Nanobody variants against Lactococcus Spx

The target is the regulatory protein Spx from Lactococcus.

Target sequence: MITLYYDLSSNSCKQALTWLKKHGIEYEMKRISKISEIDLMNVLALTENGFSDILKRPSRVNTQSREELRKIEMMNFTDGIRFISHHTHLLKTPIIFENNKLTIGYNAENMRIFLSRDYRNIEIL

Starting nanobody, numbered sequentially along the chain: QLQLVESGGGLVQAGGSMRLSCAASRNVDHYIVGWHRQAPGKQRELVAKIDPFLANYADSVKGRFTISRDNTKNTVYLQMNSLKVEDTAVYYCAAREFDGTRYYWGQGTQVTVSS

Co-folded model of the target and the binder:
Amino acid sequence: MITLYYDLSSNSCKQALTWLKKHGIEYEMKRISKISEIDLMNVLALTENGFSDILKRPSRVNTQSREELRKIEMMNFTDGIRFISHHTHLLKTPIIFENNKLTIGYNAENMRIFLSRDYRNIEIL
Amino acid sequence: QLQLVESGGGLVQAGGSMRLSCAASRNVDHYIVGWHRQAPGKQRELVAKIDPFLANYADSVKGRFTISRDNTKNTVYLQMNSLKVEDTAVYYCAAREFDGTRYYWGQGTQVTVSS
Repeated sequence: MITLYYDLSSNSCKQALTWLKKHGIEYEMKRISKISEIDLMNVLALTENGFSDILKRPSRVNTQSREELRKIEMMNFTDGIRFISHHTHLLKTPIIFENNKLTIGYNAENMRIFLSRDYRNIEIL
Repeated sequence: QLQLVESGGGLVQAGGSMRLSCAASRNVDHYIVGWHRQAPGKQRELVAKIDPFLANYADSVKGRFTISRDNTKNTVYLQMNSLKVEDTAVYYCAAREFDGTRYYWGQGTQVTVSS
């Protein structure tokens, strides 16, 4: 089952969920503010460039967030994970993963990595 | 603990419109909120549900019903248009956190569609 970490204010999250629904792909939504250190570690293991792949760009954030991003550059991996888990507003959204497949943000071409499976939409409420 | 209170039900003629409201006792931004209905002698069925991004509808109401939310009022609405006698039921509001298993239910509101 695909896991999607979301933020309420993100248009990219809406686009990704619309894409998954359109393709009948089963997914589970989780709040980005509740991302676990374990999930952060597993996601980072799938990235090409580590922290910079999951963190917002310094040019797109306010001065305080930019300073927080700079602090992460000075941290070891363990401290960085711990810091990010308490400053999740620095993370890009959505973070979408299953097993060894990862995509961050919304890009329709990148979402196609999830099409190699037989899926059903499950309605739950 | 979340409390849900439905309102807006009543008697309406077939072809008419009605709006139901579900007032939540606190913020529901991270919830799936839905409307279910139960006609006498029938099983309860999902009518519509909404999360912060998407709405979903039962096939029997697509194109006629619209679910929406107003987060400033902690309220979810069900706009019901082109009502049919078959829509007659008690309508219940239900909510669940995305990552939770607990369901919260309202008391229900009666909708009666007369021909």

All structures and mutation effects here come from computational prediction, not measurement.

1. The first mutant carries G34Y and F53I. Binder Gly34 in CDR1 has no consistent target contact, while Phe53 in CDR2 nestles among Spx Tyr6, Leu8, Cys13, Lys14, Leu17 and Met29. The pair is predicted to impair binding, so the starting design remains the reference. The mutant cannot be placed reliably on Spx. Isoleucine probably covers this largely hydrophobic patch less well than a phenyl ring, though the added tyrosine may also matter.

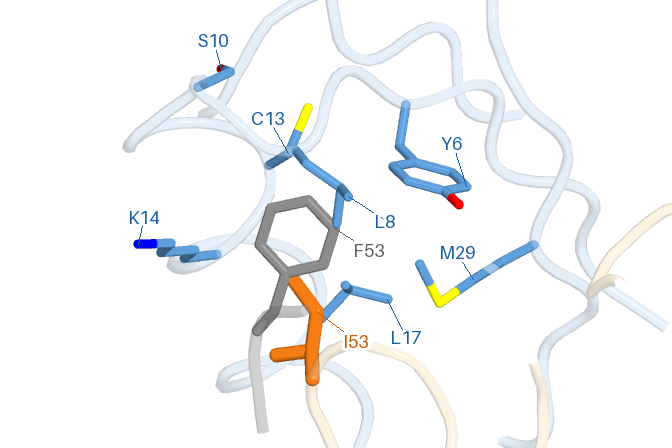
F53I beside Spx Tyr6, Leu8, Ser10, Cys13, Lys14, Leu17 and Met29, with the old side chain gray, the new one orange and target residues blue. These views use one predicted model apiece and draw its polar contacts as dashes; the description keeps to bonds found in a majority of the models.

2. D29I and N56D alter binder Asp29 in CDR1, which rests against Spx Leu8, and Asn56 in CDR2, which grazes Spx Lys21. Predicted binding is improved, and this mutant becomes the reference. Ile29 keeps the Leu8 contact, while Asp56 lies against Lys21 and forms a salt bridge with it. A hydrocarbon beside a leucine and an acid beside a lysine are both plausible gains, but their contributions cannot be separated.

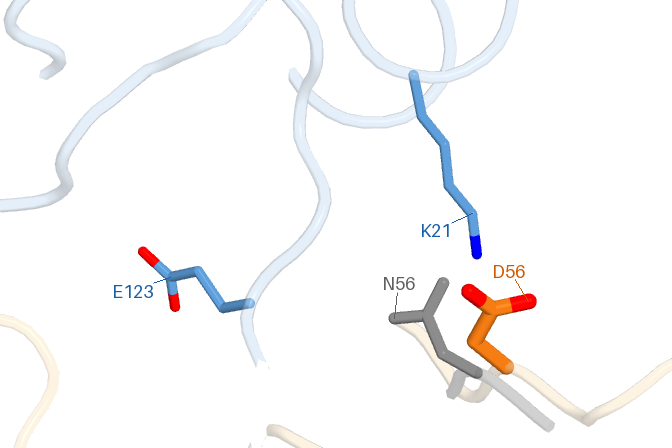
N56D with Spx Lys21 and Glu123.

3. F53M replaces only the binder ring that sits between Spx Tyr6, Leu8, Met29 and the helix bearing Cys13, Lys14 and Leu17. Predicted affinity decreases sharply, and Phe53 is kept. No dependable bound arrangement emerges. Methionine is also hydrophobic, so the patch likely needs the breadth and rigidity of the ring as well.

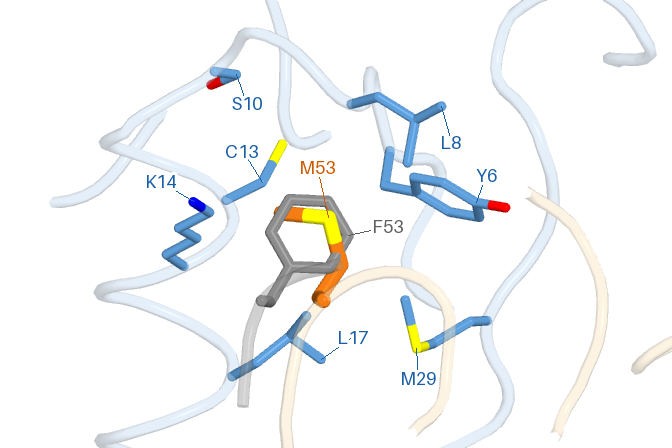
F53M among Spx Tyr6, Leu8, Ser10, Cys13, Lys14, Leu17 and Met29.

4. G34V adds a branched side chain at binder Gly34, which has no stable partner on Spx. The mutant ranks lower than the reference and is set aside. Val34 finds no lasting contact either, although binder Asp99 gains salt bridges to Spx Arg31 and Lys34. These contacts do not explain the decline.

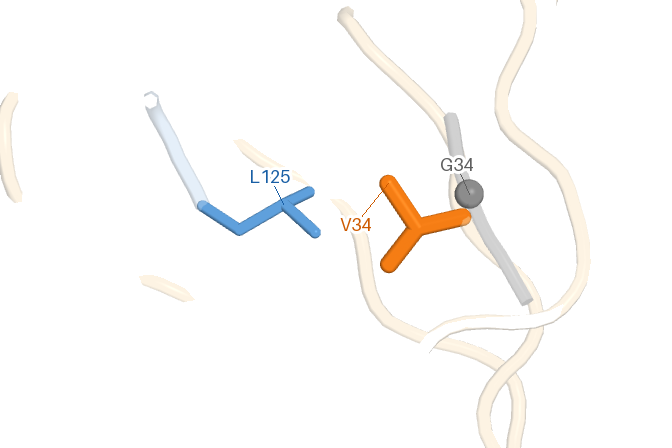
G34V with Spx Leu125.

5. H30L is combined with E97A. Binder His30 in CDR1 hydrogen-bonds to Spx Tyr6 and leans on Tyr6, Leu8 and Arg31, while Glu97 in CDR3 forms a salt bridge with that arginine. The mutant is predicted to bind far worse, and the reference stands. Its position on Spx is uncertain. Neither new side chain can make the old polar interaction, so either loss, or both, could be responsible.

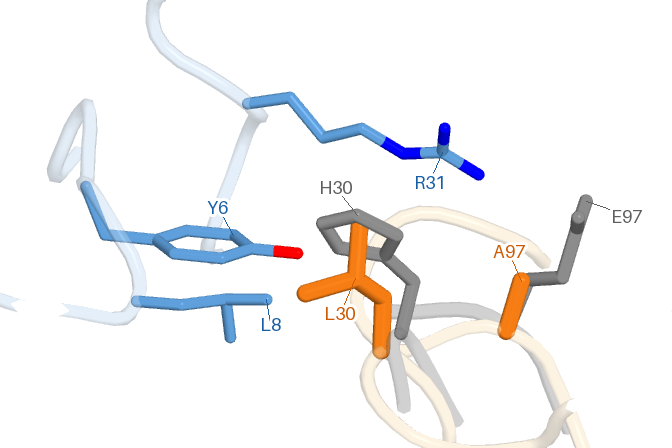
H30L and E97A laid onto the reference pose, with Spx Tyr6, Leu8 and Arg31.

6. D51N exchanges an acid for its amide at binder Asp51, a CDR2 residue with no persistent target contact. Predicted affinity increases greatly, making this the new reference. Asn51 settles against Spx Met29. In CDR3, binder Asp99 gains a salt bridge to Spx Arg31, a hydrogen bond to its backbone and a contact with Spx Lys34. Burying a charge near methionine is costly, so a neutral group of similar shape may let both loops seat more closely.

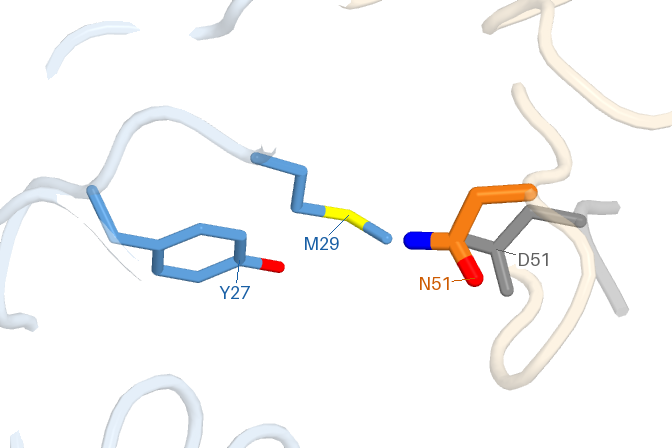
D51N with Spx Tyr27 and Met29.

7. H30E and A55S change binder His30, which touches Spx Tyr6, Leu8 and Arg31 and hydrogen-bonds to the tyrosine, and Ala55 in CDR2, whose backbone hydrogen-bonds to Spx Lys21. Predicted binding is strongly reduced, and neither mutation is kept. The modelled complex is too uncertain to read. Together with mutant 5, this suggests that the histidine ring suits its site, although position 30 never changes alone.

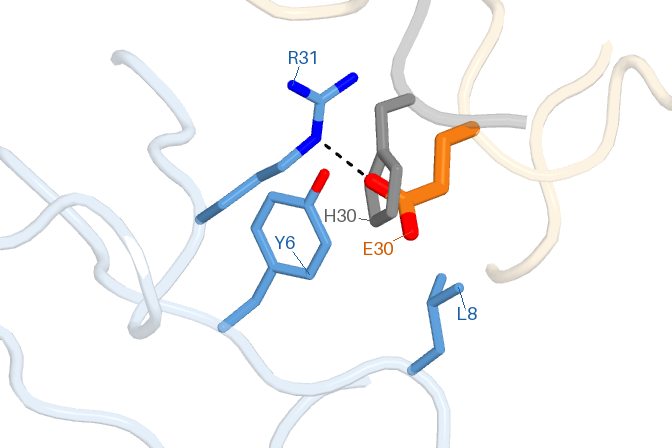
H30E with Spx Tyr6, Leu8 and Arg31.

8. G34I enlarges binder Gly34, which in the current reference just brushes Spx Leu125. Predicted binding is essentially unchanged, and the reference keeps glycine. Ile34 makes no consistent target contact. Because the smaller valine ranks lower in an earlier background, bulk alone does not account for this position's behavior, and the surrounding sequence may matter.

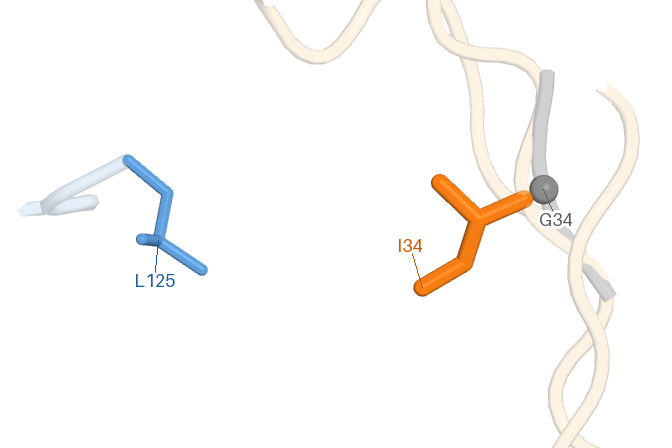
G34I with Spx Leu125.

9. N51L substitutes a hydrocarbon for the binder amide resting on Spx Met29. This mutant ranks far lower, so Asn51 stays. It yields no trustworthy binding geometry. Since asparagine outranks both aspartate and leucine, the position appears to need a side chain that is uncharged yet polar.

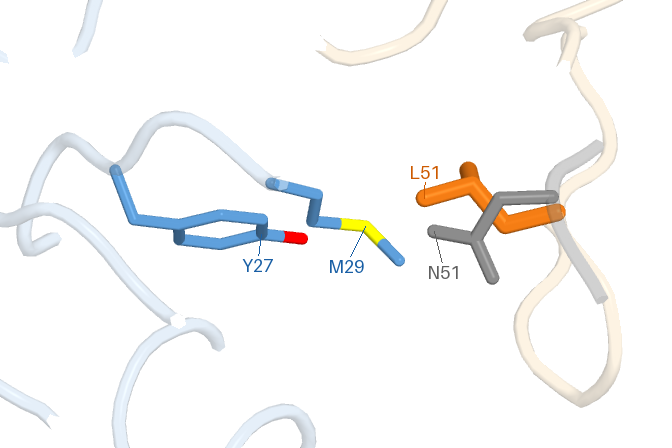
N51L laid onto the reference pose, with Spx Tyr27 and Met29.

10. V33L in CDR1 and A94W in CDR3 enlarge binder residues that only skim Spx Leu125. Together they are predicted to impair binding severely and are dropped. Neither new side chain holds a target contact. Binder Asn51 leaves Spx Met29, and Asp99 loses its hydrogen bond to the Spx Arg31 backbone and its contact with Lys34. The added bulk may displace the binding loops indirectly.

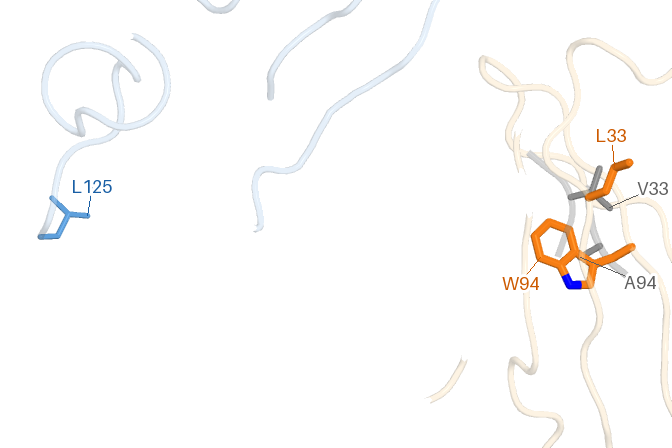
V33L and A94W with Spx Leu125.

11. I32L accompanies D99S. Binder Ile32 in CDR1 lies against Spx Leu125, while Asp99 touches Spx Lys34 and holds Arg31 through packing, a salt bridge and a hydrogen bond to its backbone. Predicted affinity decreases steeply, leaving the reference as it is. The mutant has no well-defined placement. Serine cannot pair charges with arginine, a likely cost, though reshaping position 32 may contribute.

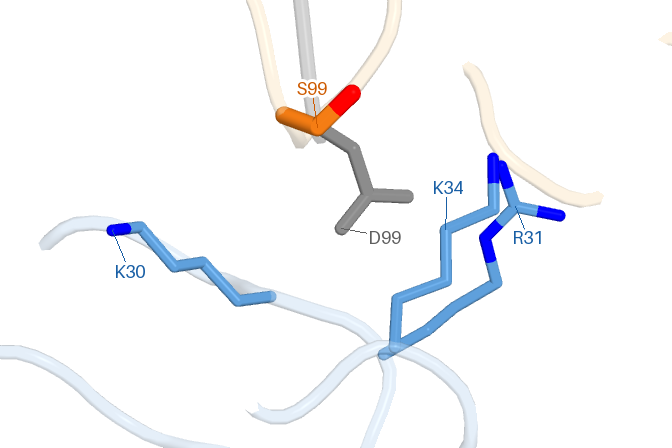
D99S laid onto the reference pose, with Spx Lys30, Arg31 and Lys34.

12. I29W and K49W put tryptophans at binder Ile29, next to Spx Leu8, and at Lys49 in CDR2, which lightly touches Spx Glu123 and Ile124. The mutant is predicted to bind much worse and is not carried forward. Its contacts cannot be assigned reliably. Either ring might crowd the interface, and removing a positive charge near Glu123 could add to the cost.

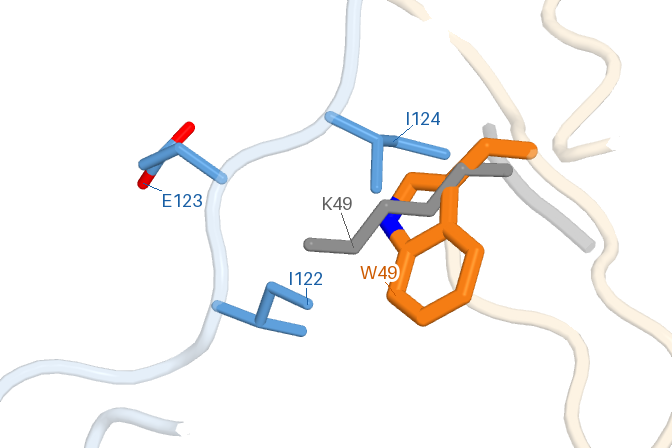
K49W with Spx Ile122, Glu123 and Ile124.

13. I29M and A55Y alter binder Ile29, which contacts Spx Leu8, and Ala55, whose backbone bonds to Spx Lys21. Predicted binding is greatly reduced, and the reference holds. Both local contacts survive, but binder Asn51 parts from Spx Met29, and Asp99 loses its salt bridge and hydrogen bond to Spx Arg31. One or both mutations may shift how the nanobody sits, although the local contacts do not show why.

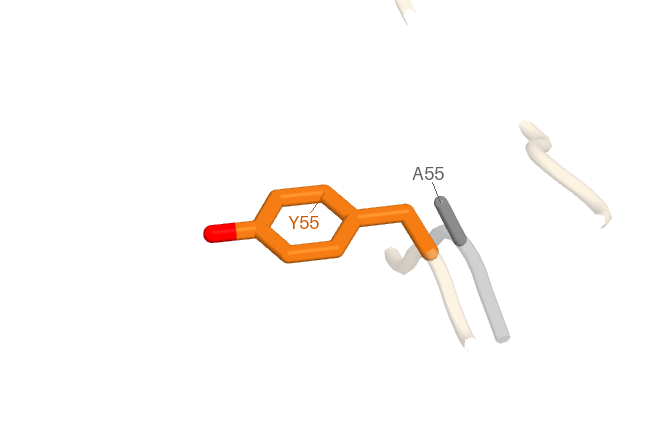
A55Y, with no target residue near enough to draw.

14. F98V shrinks binder Phe98 in CDR3, which lies against Spx Tyr6 and Met29. The mutation is predicted to improve binding and joins the reference. Val98 retains only Tyr6, but binder Pro52 now reaches Spx Tyr6 and Met29, and Asn51 hydrogen-bonds to Spx Tyr27. Binder Asp99 gives up Spx Lys34. Removing the ring seems to make room for CDR2 to close onto the target's strands.

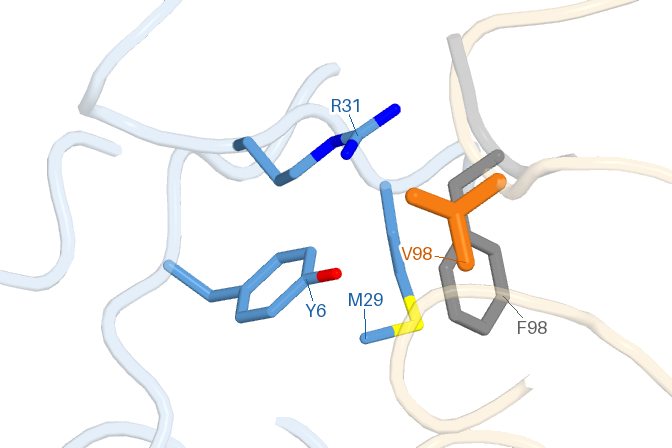
F98V with Spx Tyr6, Met29 and Arg31.

15. E97D shortens the binder acid paired with Spx Arg31, and V98L lengthens its neighbor, which touches Spx Tyr6. The mutant ranks about level with the reference, which is retained. Asp97 preserves the salt bridge, and Leu98 reaches both Spx Tyr6 and Met29. Binder Pro52 loses those same partners, and Asn51 loses its bond to Spx Tyr27. The gain in CDR3 may roughly offset the losses in CDR2.

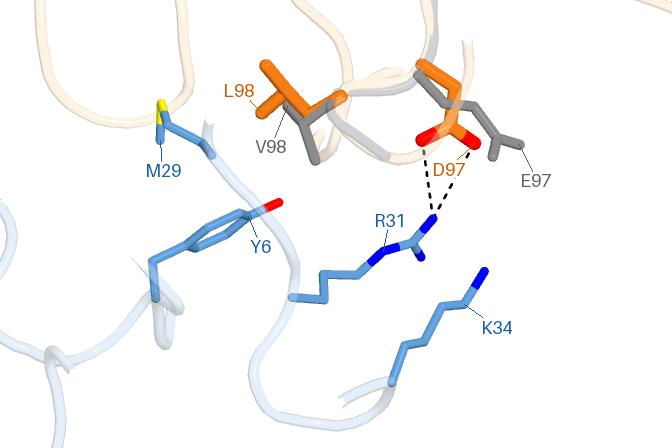
V98L and E97D with Spx Tyr6, Met29, Arg31 and Lys34.

16. A55E introduces an acid at binder Ala55, which engages Spx Lys21 through its backbone. Predicted affinity is about the same, and alanine stays. Glu55 keeps the hydrogen bond, probably because that bond uses the main chain and the new side chain is accommodated without engaging Spx.

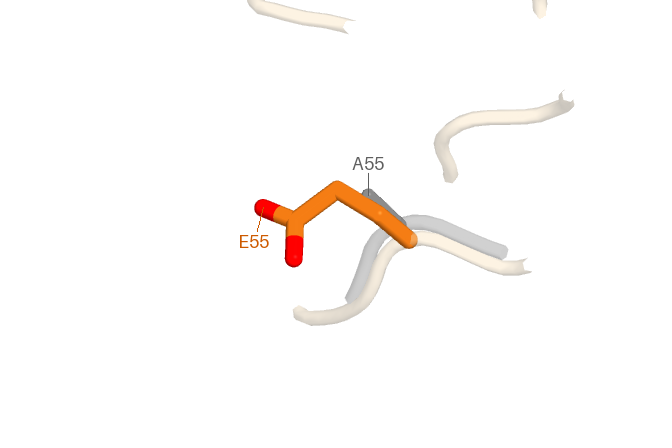
A55E, with no target residue close enough to show.

The best design overall is mutant 14, which carries D29I, D51N, N56D and F98V. It has a confidently modelled interface and is predicted to bind far better than the start.

Final sequence: QLQLVESGGGLVQAGGSMRLSCAASRNVIHYIVGWHRQAPGKQRELVAKINPFLADYADSVKGRFTISRDNTKNTVYLQMNSLKVEDTAVYYCAAREVDGTRYYWGQGTQVTVSS

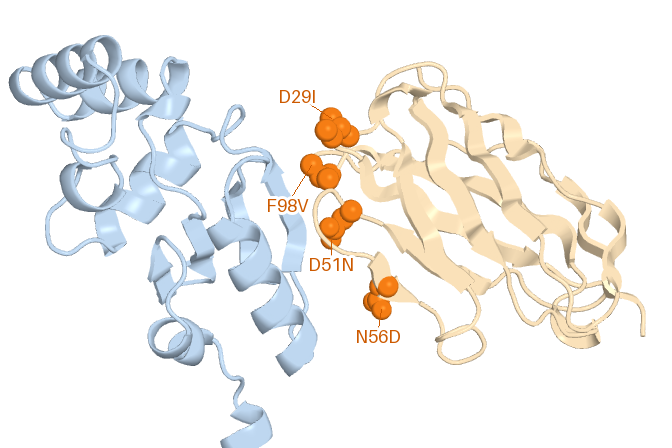
The whole final complex, with Spx pale blue, the nanobody pale orange and side chains that differ from the start as orange spheres.

The predictions favor a binder that covers the hydrophobic patch around Spx Tyr6, Leu8, Leu17 and Met29. Binder Phe53 supplies the central aromatic ring, flanked by nonpolar Pro52, Leu54 and Ile29, while His30 adds a hydrogen bond to Spx Tyr6. Binder position 51 does best with a neutral amide, and position 98 with an aliphatic side chain smaller than phenylalanine. Around this core, acids meet the target's basic residues: binder Asp56 pairs with Spx Lys21, which also bonds to the backbone of binder residue 55, and Glu97 and Asp99 pair with Spx Arg31.

The predictions disfavor giving up the ring at binder position 53 or placing aspartate or leucine at 51. Less certainly, because the evidence comes from paired mutations, they also argue against replacing His30, removing the acids at 97 and 99, or adding large aromatic side chains at 29, 49, 55 or 94.